Designing a minibinder against an ASCH domain-containing protein

The target is an ASCH domain-containing protein from Alphaproteobacteria, possibly one domain of it: MKALTLWQPWASLVIAGAKPYEFRSWRPPASLIGQRIVIHAAARKVDREEACWLWTLLMDRHHSEQERIAAAETCLHADIAIPILERGFMDGLEPLPLAAALGTAIVGEPRLGTRIAEEFGVPRANDSDRDSHANLGWPMLDIEPWPEPIPMRGKQGLWNWPDPADFIGDLS

The starting minibinder has 83 residues: MKIYYEFYIRPLPGKDYVYIIIVRIRDDGEGVSVDGFSVVSVPKKLADKAKKIVEKLLEELLKKNGPVNREVVEKILRKLEEE

Folding the sequences together gives this model.
């Protein structure tokens, strides 16, 4: 089984169902499509200002068309994302897990990011050049959050999830 | 470049307080971003009074174009609670 490491708040947004697509400039390996992967949160501290900015966009108090488009371009489900983002920058709430595996998802067939963004409310541009430079959205399907995060270090990108029998001793 | 402030009042389930979030937003003509914030807890019974005080403080911050000052807001709210 493969694991994918993401920075917070993105790992928690994926596993909660707030972020239905993981955006990449490249396709997943063909053998990974339809396969279950582990969603892992990196050790990197949450960027509190980024979490606050995302939260502000989703609170639907846009001052400009540019802000409204930025909110839609997040491709987040706001009602699910908002309480997770609050944990990213508001003291006194349970912090987002770091250096931990959070659960699993199935990788779906990638879709063009521009088409996904249109579904979230980004205005369609009549410019084929935009489609040729678009990221790909990897659908995060059949999400299975674990009851407790499993503390562990991740690796860059896709990496092999260890068998519990092979993972003896040095759990941090 | 423009600086402005937003504030939000967030009740939390099962808590006897609310959060007041004050966000300083920078618009440099190319984009909009948060460049500072404060989170202040206020007893629910004082939430309506706290709203009025925060609105006044945001007017003062706009005049000065200054940083968000959580300690000042907390001191003012405590004085209102004592009354």
């Amino acid at each position: 089984m493969k694991a994918l490491t993401l920075w917070q708040p993105w790992a928690s947004l994926v596993i909660a169902g707030a972020k239905p697509y993981e955006f990449r400039s490249w396709r997943p390996p063909a053998s990974l499509i339809g396969q279950r992967i582990v969603i892992h949160a990196a050790a990197r501290k949450v960027d509190r200002e980024e979490a606050c900015w995302l939260w502000t966009l989703l609170m639907d108090r846009h001052h400009s068309e540019q802000e409204r488009i930025a909110a839609a371009e997040t491709c987040l489900h706001a009602d699910i994302a908002i309480p997770i983002l609050e944990r990213g920058f508001m003291d006194g709430l349970e912090p987002l897990p770091l250096a931990a595996a959070l659960g699993t998802a199935i990788v779906g067939e990638p879709r063009l990011g521009t088409r996904i963004a249109e579904e979230f409310g980004v205005p369609r541009a009549n410019d084929s050049d935009r489609d040729s430079h678009a990221n790909l959205g990897w659908p995060m399907l059949d999400i299975e959050p674990w009851p407790e995060p499993i503390p562990m270090r991740g690796k860059q990108g896709l990496w092999n999830w260890p068998d519990p029998a092979d993972f003896i001793g040095d759990l941090s | 470049m423009k600086i402005y402030y937003e504030f939000y009042i967030r009740p939390l389930p099962g808590k006897d307080y609310v959060y007041i979030i004050i966000v300083r937003i920078r618009d440099d003509g190319e984009g909009v971003s948060v460049d500072g914030f404060s989170v202040v807890s206020v007893p629910k019974k004082l939430a309506d009074k706290a709203k009025k005080i925060v609105e006044k403080l945001l007017e003062e911050l706009l005049k000065k174009n200054g940083p968000v000052n959580r300690e000042v807001v907390e001191k003012i709210l405590r004085k209102l609670e004592e009354e």

The target site is largely helical. It offers aromatic and other nonpolar side chains, including C52, W53, W55, M59, F89, M90 and L93, alongside charged and polar ones such as E49, D60, H63, S64, Q66, E67 and E86. Nothing here is measured; all structures and effects on binding are a model's predictions. Each mutant carries swaps in the binder and is compared with the template, the best design so far. The first template is the starting design, which the model cannot place reliably on the target.

1. Problem: Does swapping Y to M at position 19 and V to Y at position 23 damage the interface? Solution: Yes, predicted binding suffers. Both positions lie on the binder's second strand. Neither design has a trustworthy placement, so contacts cannot explain the decline, and the starting design remains the template.

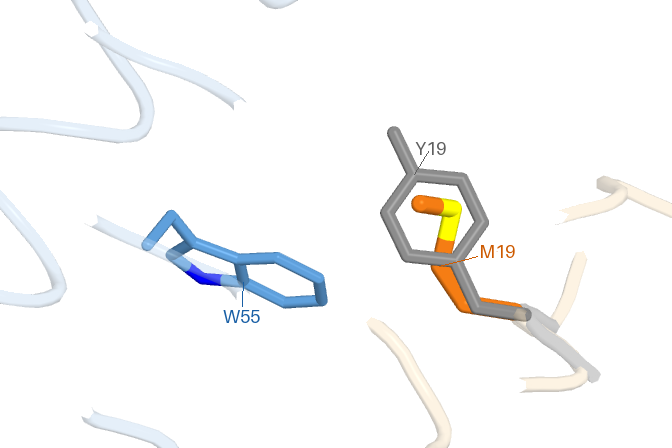
Y to M at binder position 19 near target W55, with the old binder laid onto the new pose, the old side chain gray, the new one orange and target residues blue. Each close-up shows one of several predicted models, with close polar atoms joined by dashes; the description keeps to bonds found in a majority of the models.

2. Problem: Is the mutant with R to Y at position 10 worse at binding than the template? Solution: Yes, it is predicted to be worse. A flexible, positive side chain on the first strand becomes a neutral aromatic one. The binder's placement is still uncertain, leaving no contacts to interpret, and the swap is dropped.

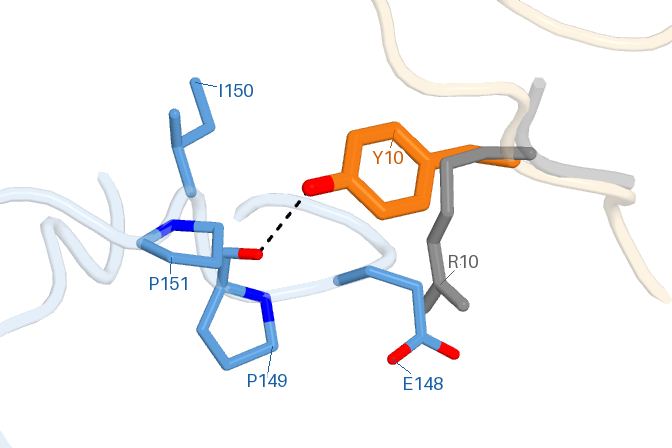
R to Y at binder position 10 with target E148, P149, I150 and P151, the old binder laid onto the new pose.

3. Problem: True or false: I to V at position 21 changes binding very little. Solution: False; predicted binding improves greatly. The binder now takes a definite position, with its second-strand V21 resting against target W55 and F89. Valine keeps isoleucine's branched, strand-friendly shape but is a carbon smaller, which may let the strand settle against these rings. This mutant becomes the template.

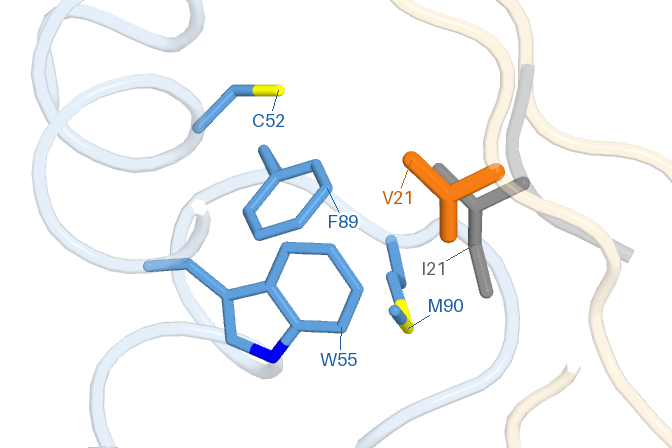
I to V at binder position 21, with target C52, W55, F89 and M90.

4. Problem: Do G to H at position 29 and V to H at position 34 harm the interface? Solution: No, they are expected to benefit binding greatly. Loop position 29 only grazes target Q66, before and after. On the third strand, H34 keeps valine's contacts with target C52 and W53, and also lies against target E49 and hydrogen-bonds to its backbone. Elsewhere, binder Y4 meets target H63, binder R10 meets target M90, and binder D27 hydrogen-bonds to target S64. The contacts point toward position 34, though neither swap is tested alone. Both are carried forward.

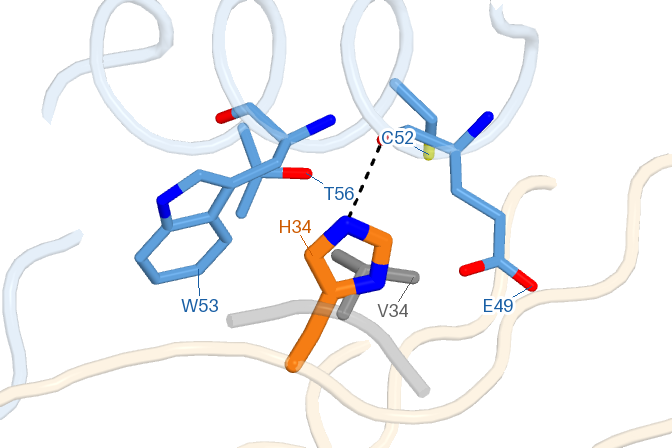
V to H at binder position 34, with target E49, C52, W53 and T56.

5. Problem: Does the mutant with V to S at position 39 bind less well than the template? Solution: Yes, its computed binding is worse. The third-strand valine brushes target R48, F89 and M90, whereas serine makes no lasting contact. Binder Y4 also loses its hydrogen bond to target E67, and binder Y19 leaves target L93. Even a lightly touching valine may help position its neighbors, and the template keeps it.

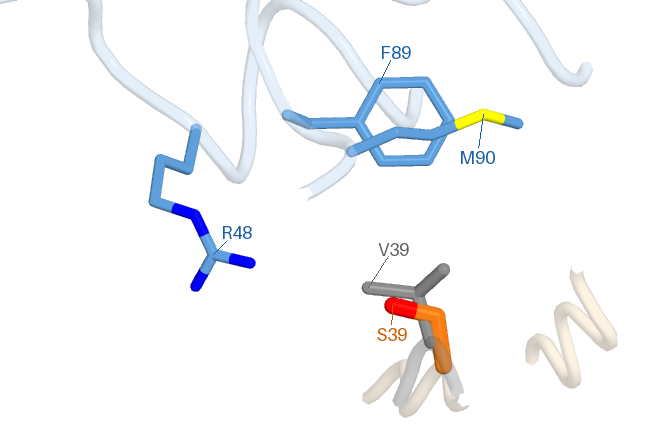
V to S at binder position 39, with target R48, F89 and M90.

6. Problem: True or false: Y to Q at position 4 with L to Q at position 12 makes little difference to binding. Solution: False; modelled binding deteriorates sharply. On the first strand, Y4 lies against target H63 and hydrogen-bonds to target E67, while glutamine merely skims H63. In a loop, L12 rests on target L93, while glutamine only brushes that residue and target E86. Binder V39 gains contact with target F89, but binder I25 leaves target W53, and binder D27 and D28 lose hydrogen bonds to target Q66. Lost nonpolar surface is a plausible cause, and neither swap is kept.

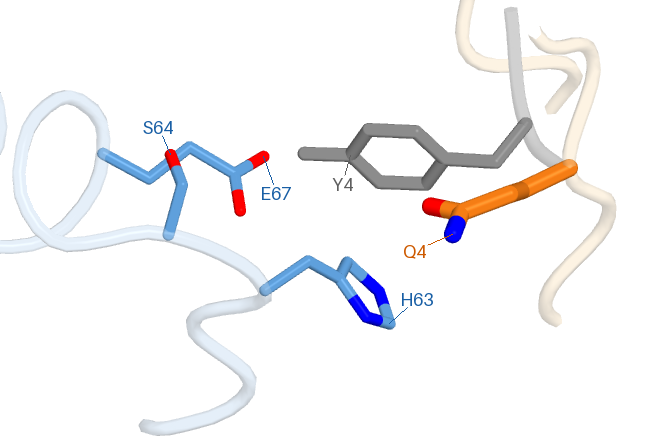
Y to Q at binder position 4, with target H63, S64 and E67.

7. Problem: Would Y to W at position 5 and V to L at position 39 damage the interface? Solution: Yes, binding is predicted to suffer badly. Position 5, on the first strand, has no stable target contact with either ring. Leucine at 39 presses on target M90, which valine only brushes, but binder Y19 comes away from target L93. These modest shifts do not explain so large a decline. The template stands.

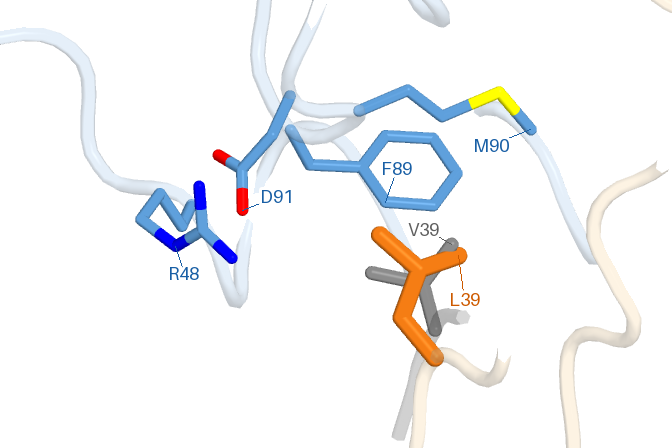
V to L at binder position 39, with target R48, F89, M90 and D91.

8. Problem: Is the mutant with Y to E at position 8 and E to A at position 30 a poorer binder than the template? Solution: Yes, it is predicted to be far poorer. In the template, first-strand Y8 nestles against target W55, T56, M59 and R61, while loop residue E30 hardly reaches target Q66. The mutant can no longer be placed reliably. Trading a well-surrounded ring for a charged carboxylate is the likelier cause, though the swaps are not separated. Both are discarded.

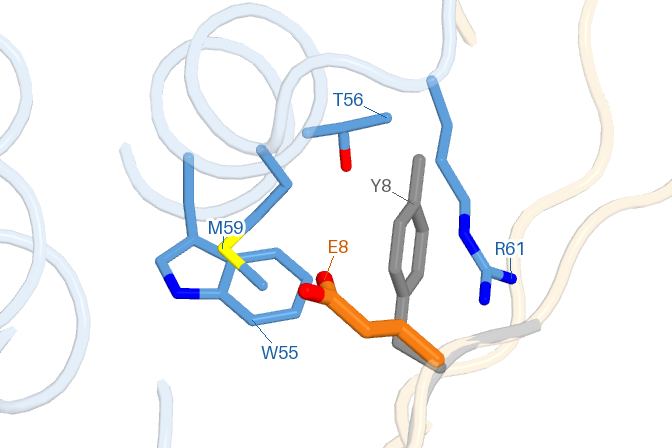
Y to E at binder position 8 with target W55, T56, M59 and R61, the mutant laid onto the template's pose.

9. Problem: True or false: S to R at position 33 leaves binding much as it is. Solution: False; predicted binding deteriorates. Either side chain at this third-strand position only grazes target W53. Farther off, binder D27 loses its hydrogen bond to target S64, and the backbone of binder D28 loses its bond to target Q66, so the cost may be indirect. The template is unchanged.

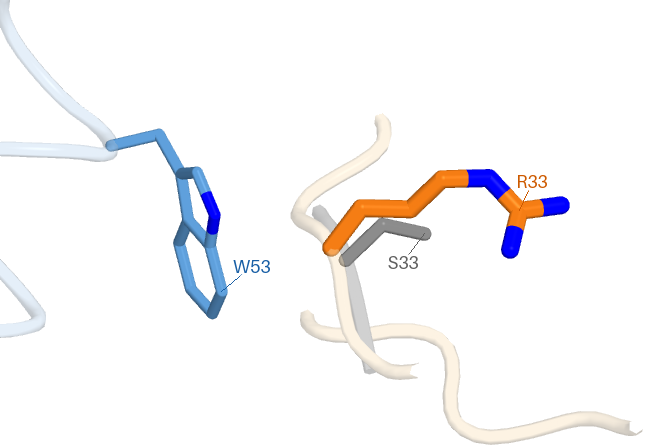
S to R at binder position 33, with target W53.

10. Problem: Is the interface harmed by D to Q at position 27 and V to N at position 32? Solution: Yes, computed binding suffers greatly. Second-strand D27 hydrogen-bonds to target S64 and Q66, whereas glutamine finds no steady partner. Third-strand V32 sits against target W53, Q66 and E67; asparagine gives up Q66 but adds a hydrogen bond to E67. Binder V39 gains contact with target F89, yet the hydrogen bonds from binder D28 to target Q66 and from binder H34 to target E49 disappear. The gains apparently cannot repay the losses, and both swaps are dropped.

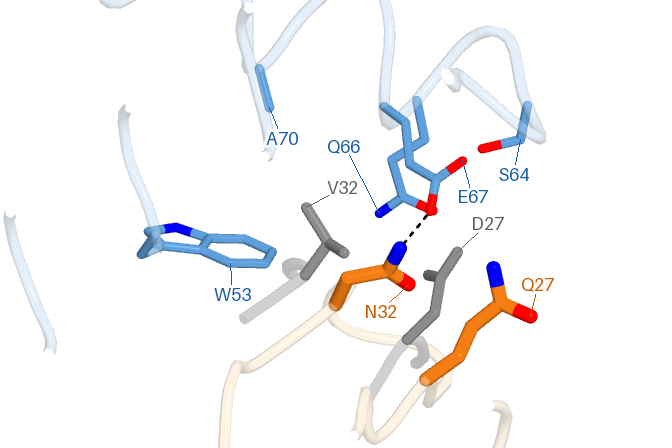
V to N at binder position 32 and D to Q at position 27, with target W53, S64, Q66, E67 and A70.

11. Problem: Does R to V at position 10 give a worse binder than the template? Solution: Yes, a far worse one in the prediction. Arginine lies along target W55, E86 and M90 and forms a salt bridge with E86. With valine, the binder's placement becomes uncertain. Arginine probably suits this spot because its long stem covers nonpolar surface while its tip reaches the acid, and it stays.

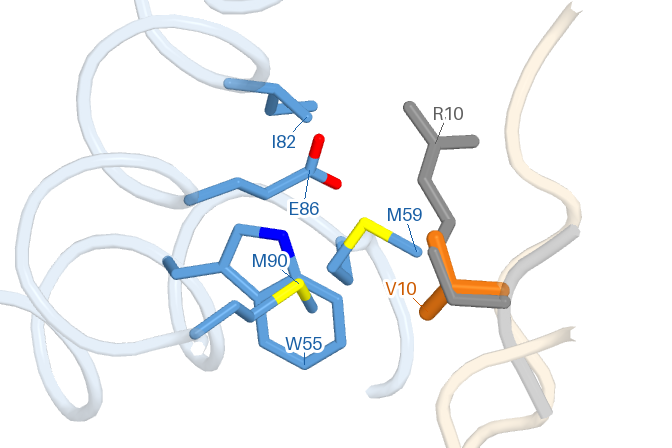
R to V at binder position 10 with target W55, M59, I82, E86 and M90, the mutant laid onto the template's pose.

12. Problem: True or false: H to W at position 34 has little effect on binding. Solution: False; expected binding falls steeply. Tryptophan still touches target E49 and W53, but lacks histidine's contact with target C52 and its hydrogen bond to the E49 backbone. Binder V39 replaces binder F37 against target F89, and binder E6 comes close to the like charge of target E67. The larger ring seems to shift the sheet, and histidine is retained.

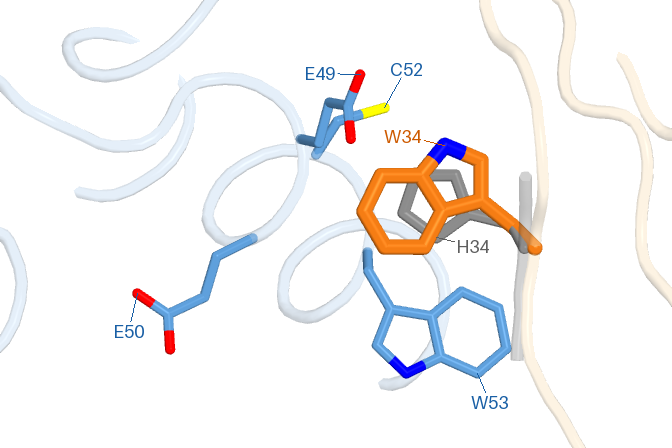
H to W at binder position 34, with target E49, E50, C52 and W53.

13. Problem: Do Y to E at position 8 and V to R at position 23 damage the interface? Solution: Yes, predicted binding suffers severely. The mutant has no dependable placement. It again removes the tyrosine that rests on target W55 and M59, and it puts a long, charged side chain where valine lightly touches target C52 and T56. Either swap could contribute, and neither is kept.

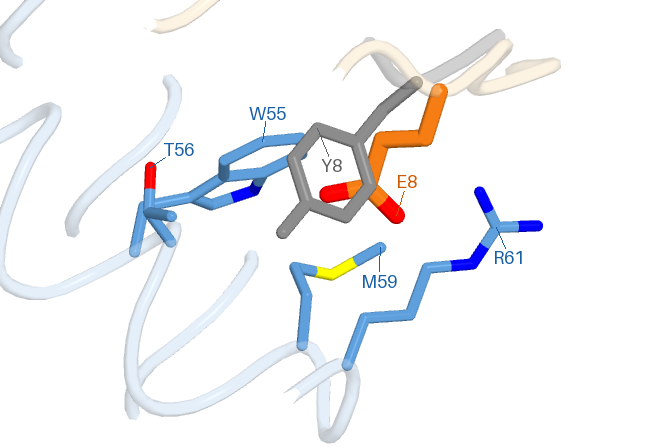
Y to E at binder position 8, overlaid on the template's pose beside target W55, T56, M59 and R61.

14. Problem: Is the mutant with E to K at position 6 and S to R at position 33 worse at binding than the template? Solution: No, it is predicted to be better. First-strand E6 forms a salt bridge with target R61 and a hydrogen bond with target H63. Lysine stays against H63 but pairs with target D60 and E67. Binder Y8 shifts from target R61 to D60, gaining a hydrogen bond, while binder Y4 leaves target H63 and binder D27 releases target S64. Position 33 still only grazes target W53. Since that swap alone does worse in mutant 9, the gain probably comes from placing lysine between the acids. Both swaps enter the template.

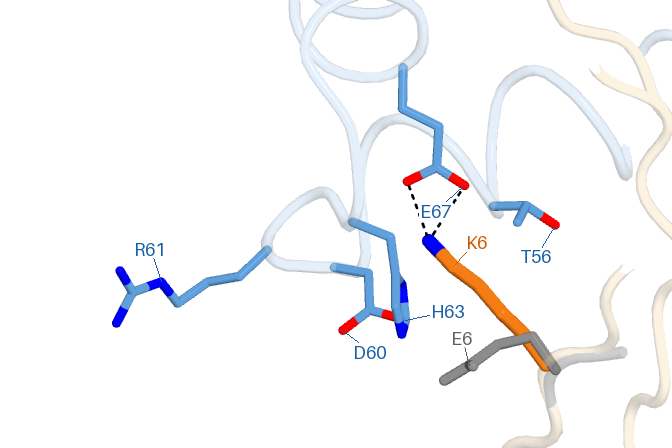
E to K at binder position 6, with target T56, D60, R61, H63 and E67.

15. Problem: True or false: D to N at position 28 changes binding very little. Solution: True, as far as the model predicts. This loop aspartate only skims target Q66. With asparagine, the backbones of binder residues 28 and 31 hydrogen-bond to Q66, binder Y4 regains target H63, and binder D27 regains target S64. The added contacts bring no clear advantage, so the template stays.

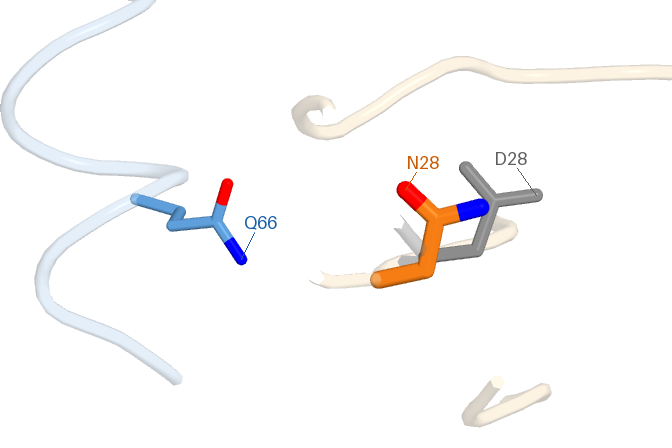
D to N at binder position 28, with target Q66.

16. Problem: Would R to V at position 10 and V to F at position 39 hurt the interface? Solution: Yes, modelled binding suffers heavily. Valine at 10 still touches target W55 and M90 but cannot form the salt bridge with target E86. Phenylalanine at 39 settles against target C52 and F89, where valine makes only light contact nearby, while binder H34 loses its hydrogen bond to target E49. Mutant 11 suggests that losing arginine could suffice to explain the decline. Both swaps are dropped.

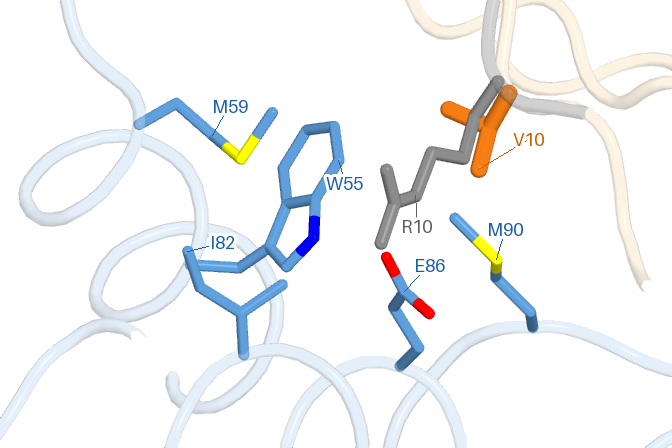
R to V at binder position 10, with target W55, M59, I82, E86 and M90.

The best design overall is mutant 14: MKIYYKFYIRPLPGKDYVYIVIVRIRDDHEGVRHDGFSVVSVPKKLADKAKKIVEKLLEELLKKNGPVNREVVEKILRKLEEE

It carries E to K at position 6, I to V at 21, G to H at 29, S to R at 33 and V to H at 34. It is predicted to bind far better than the starting design, and its interface is modelled with confidence.

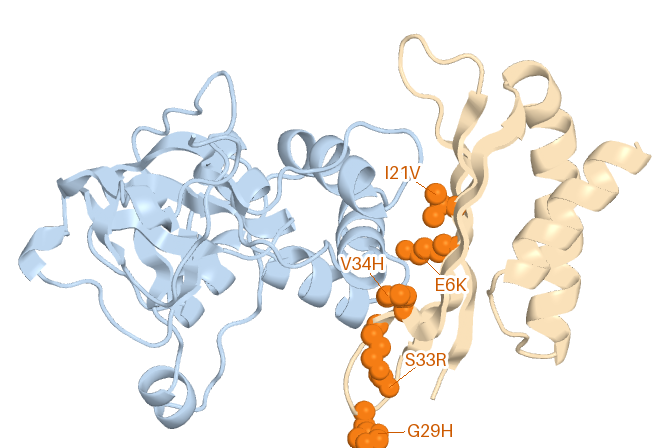
The whole final complex, with the target pale blue, the binder pale orange and the side chains that differ from the start as orange spheres.

The predictions favor a binder that lays three strands across the target's nonpolar surface. They call for a compact valine at binder position 21 against target W55 and F89, and histidine at 34 bonding to the backbone of target E49. Positive side chains are favored opposite the target's acids: arginine at 10 for E86 and, probably, lysine at 6 for D60 and E67. Paired swaps also suggest keeping binder Y8 on target W55 and M59, along with binder Y4, L12, D27 and V32. Binder Y19, I25 and F37 complete the nonpolar face, though none is tested alone.

The predictions disfavor extra bulk at binder positions 21 and 34, and replacing the arginine at 10. Mutants with glutamate at 8, or with amides at 4 and 12 or at 27 and 32, fare poorly, as does every mutant that replaces valine at 39. Close fit and complementary charge appear to matter more here than simply adding contacts.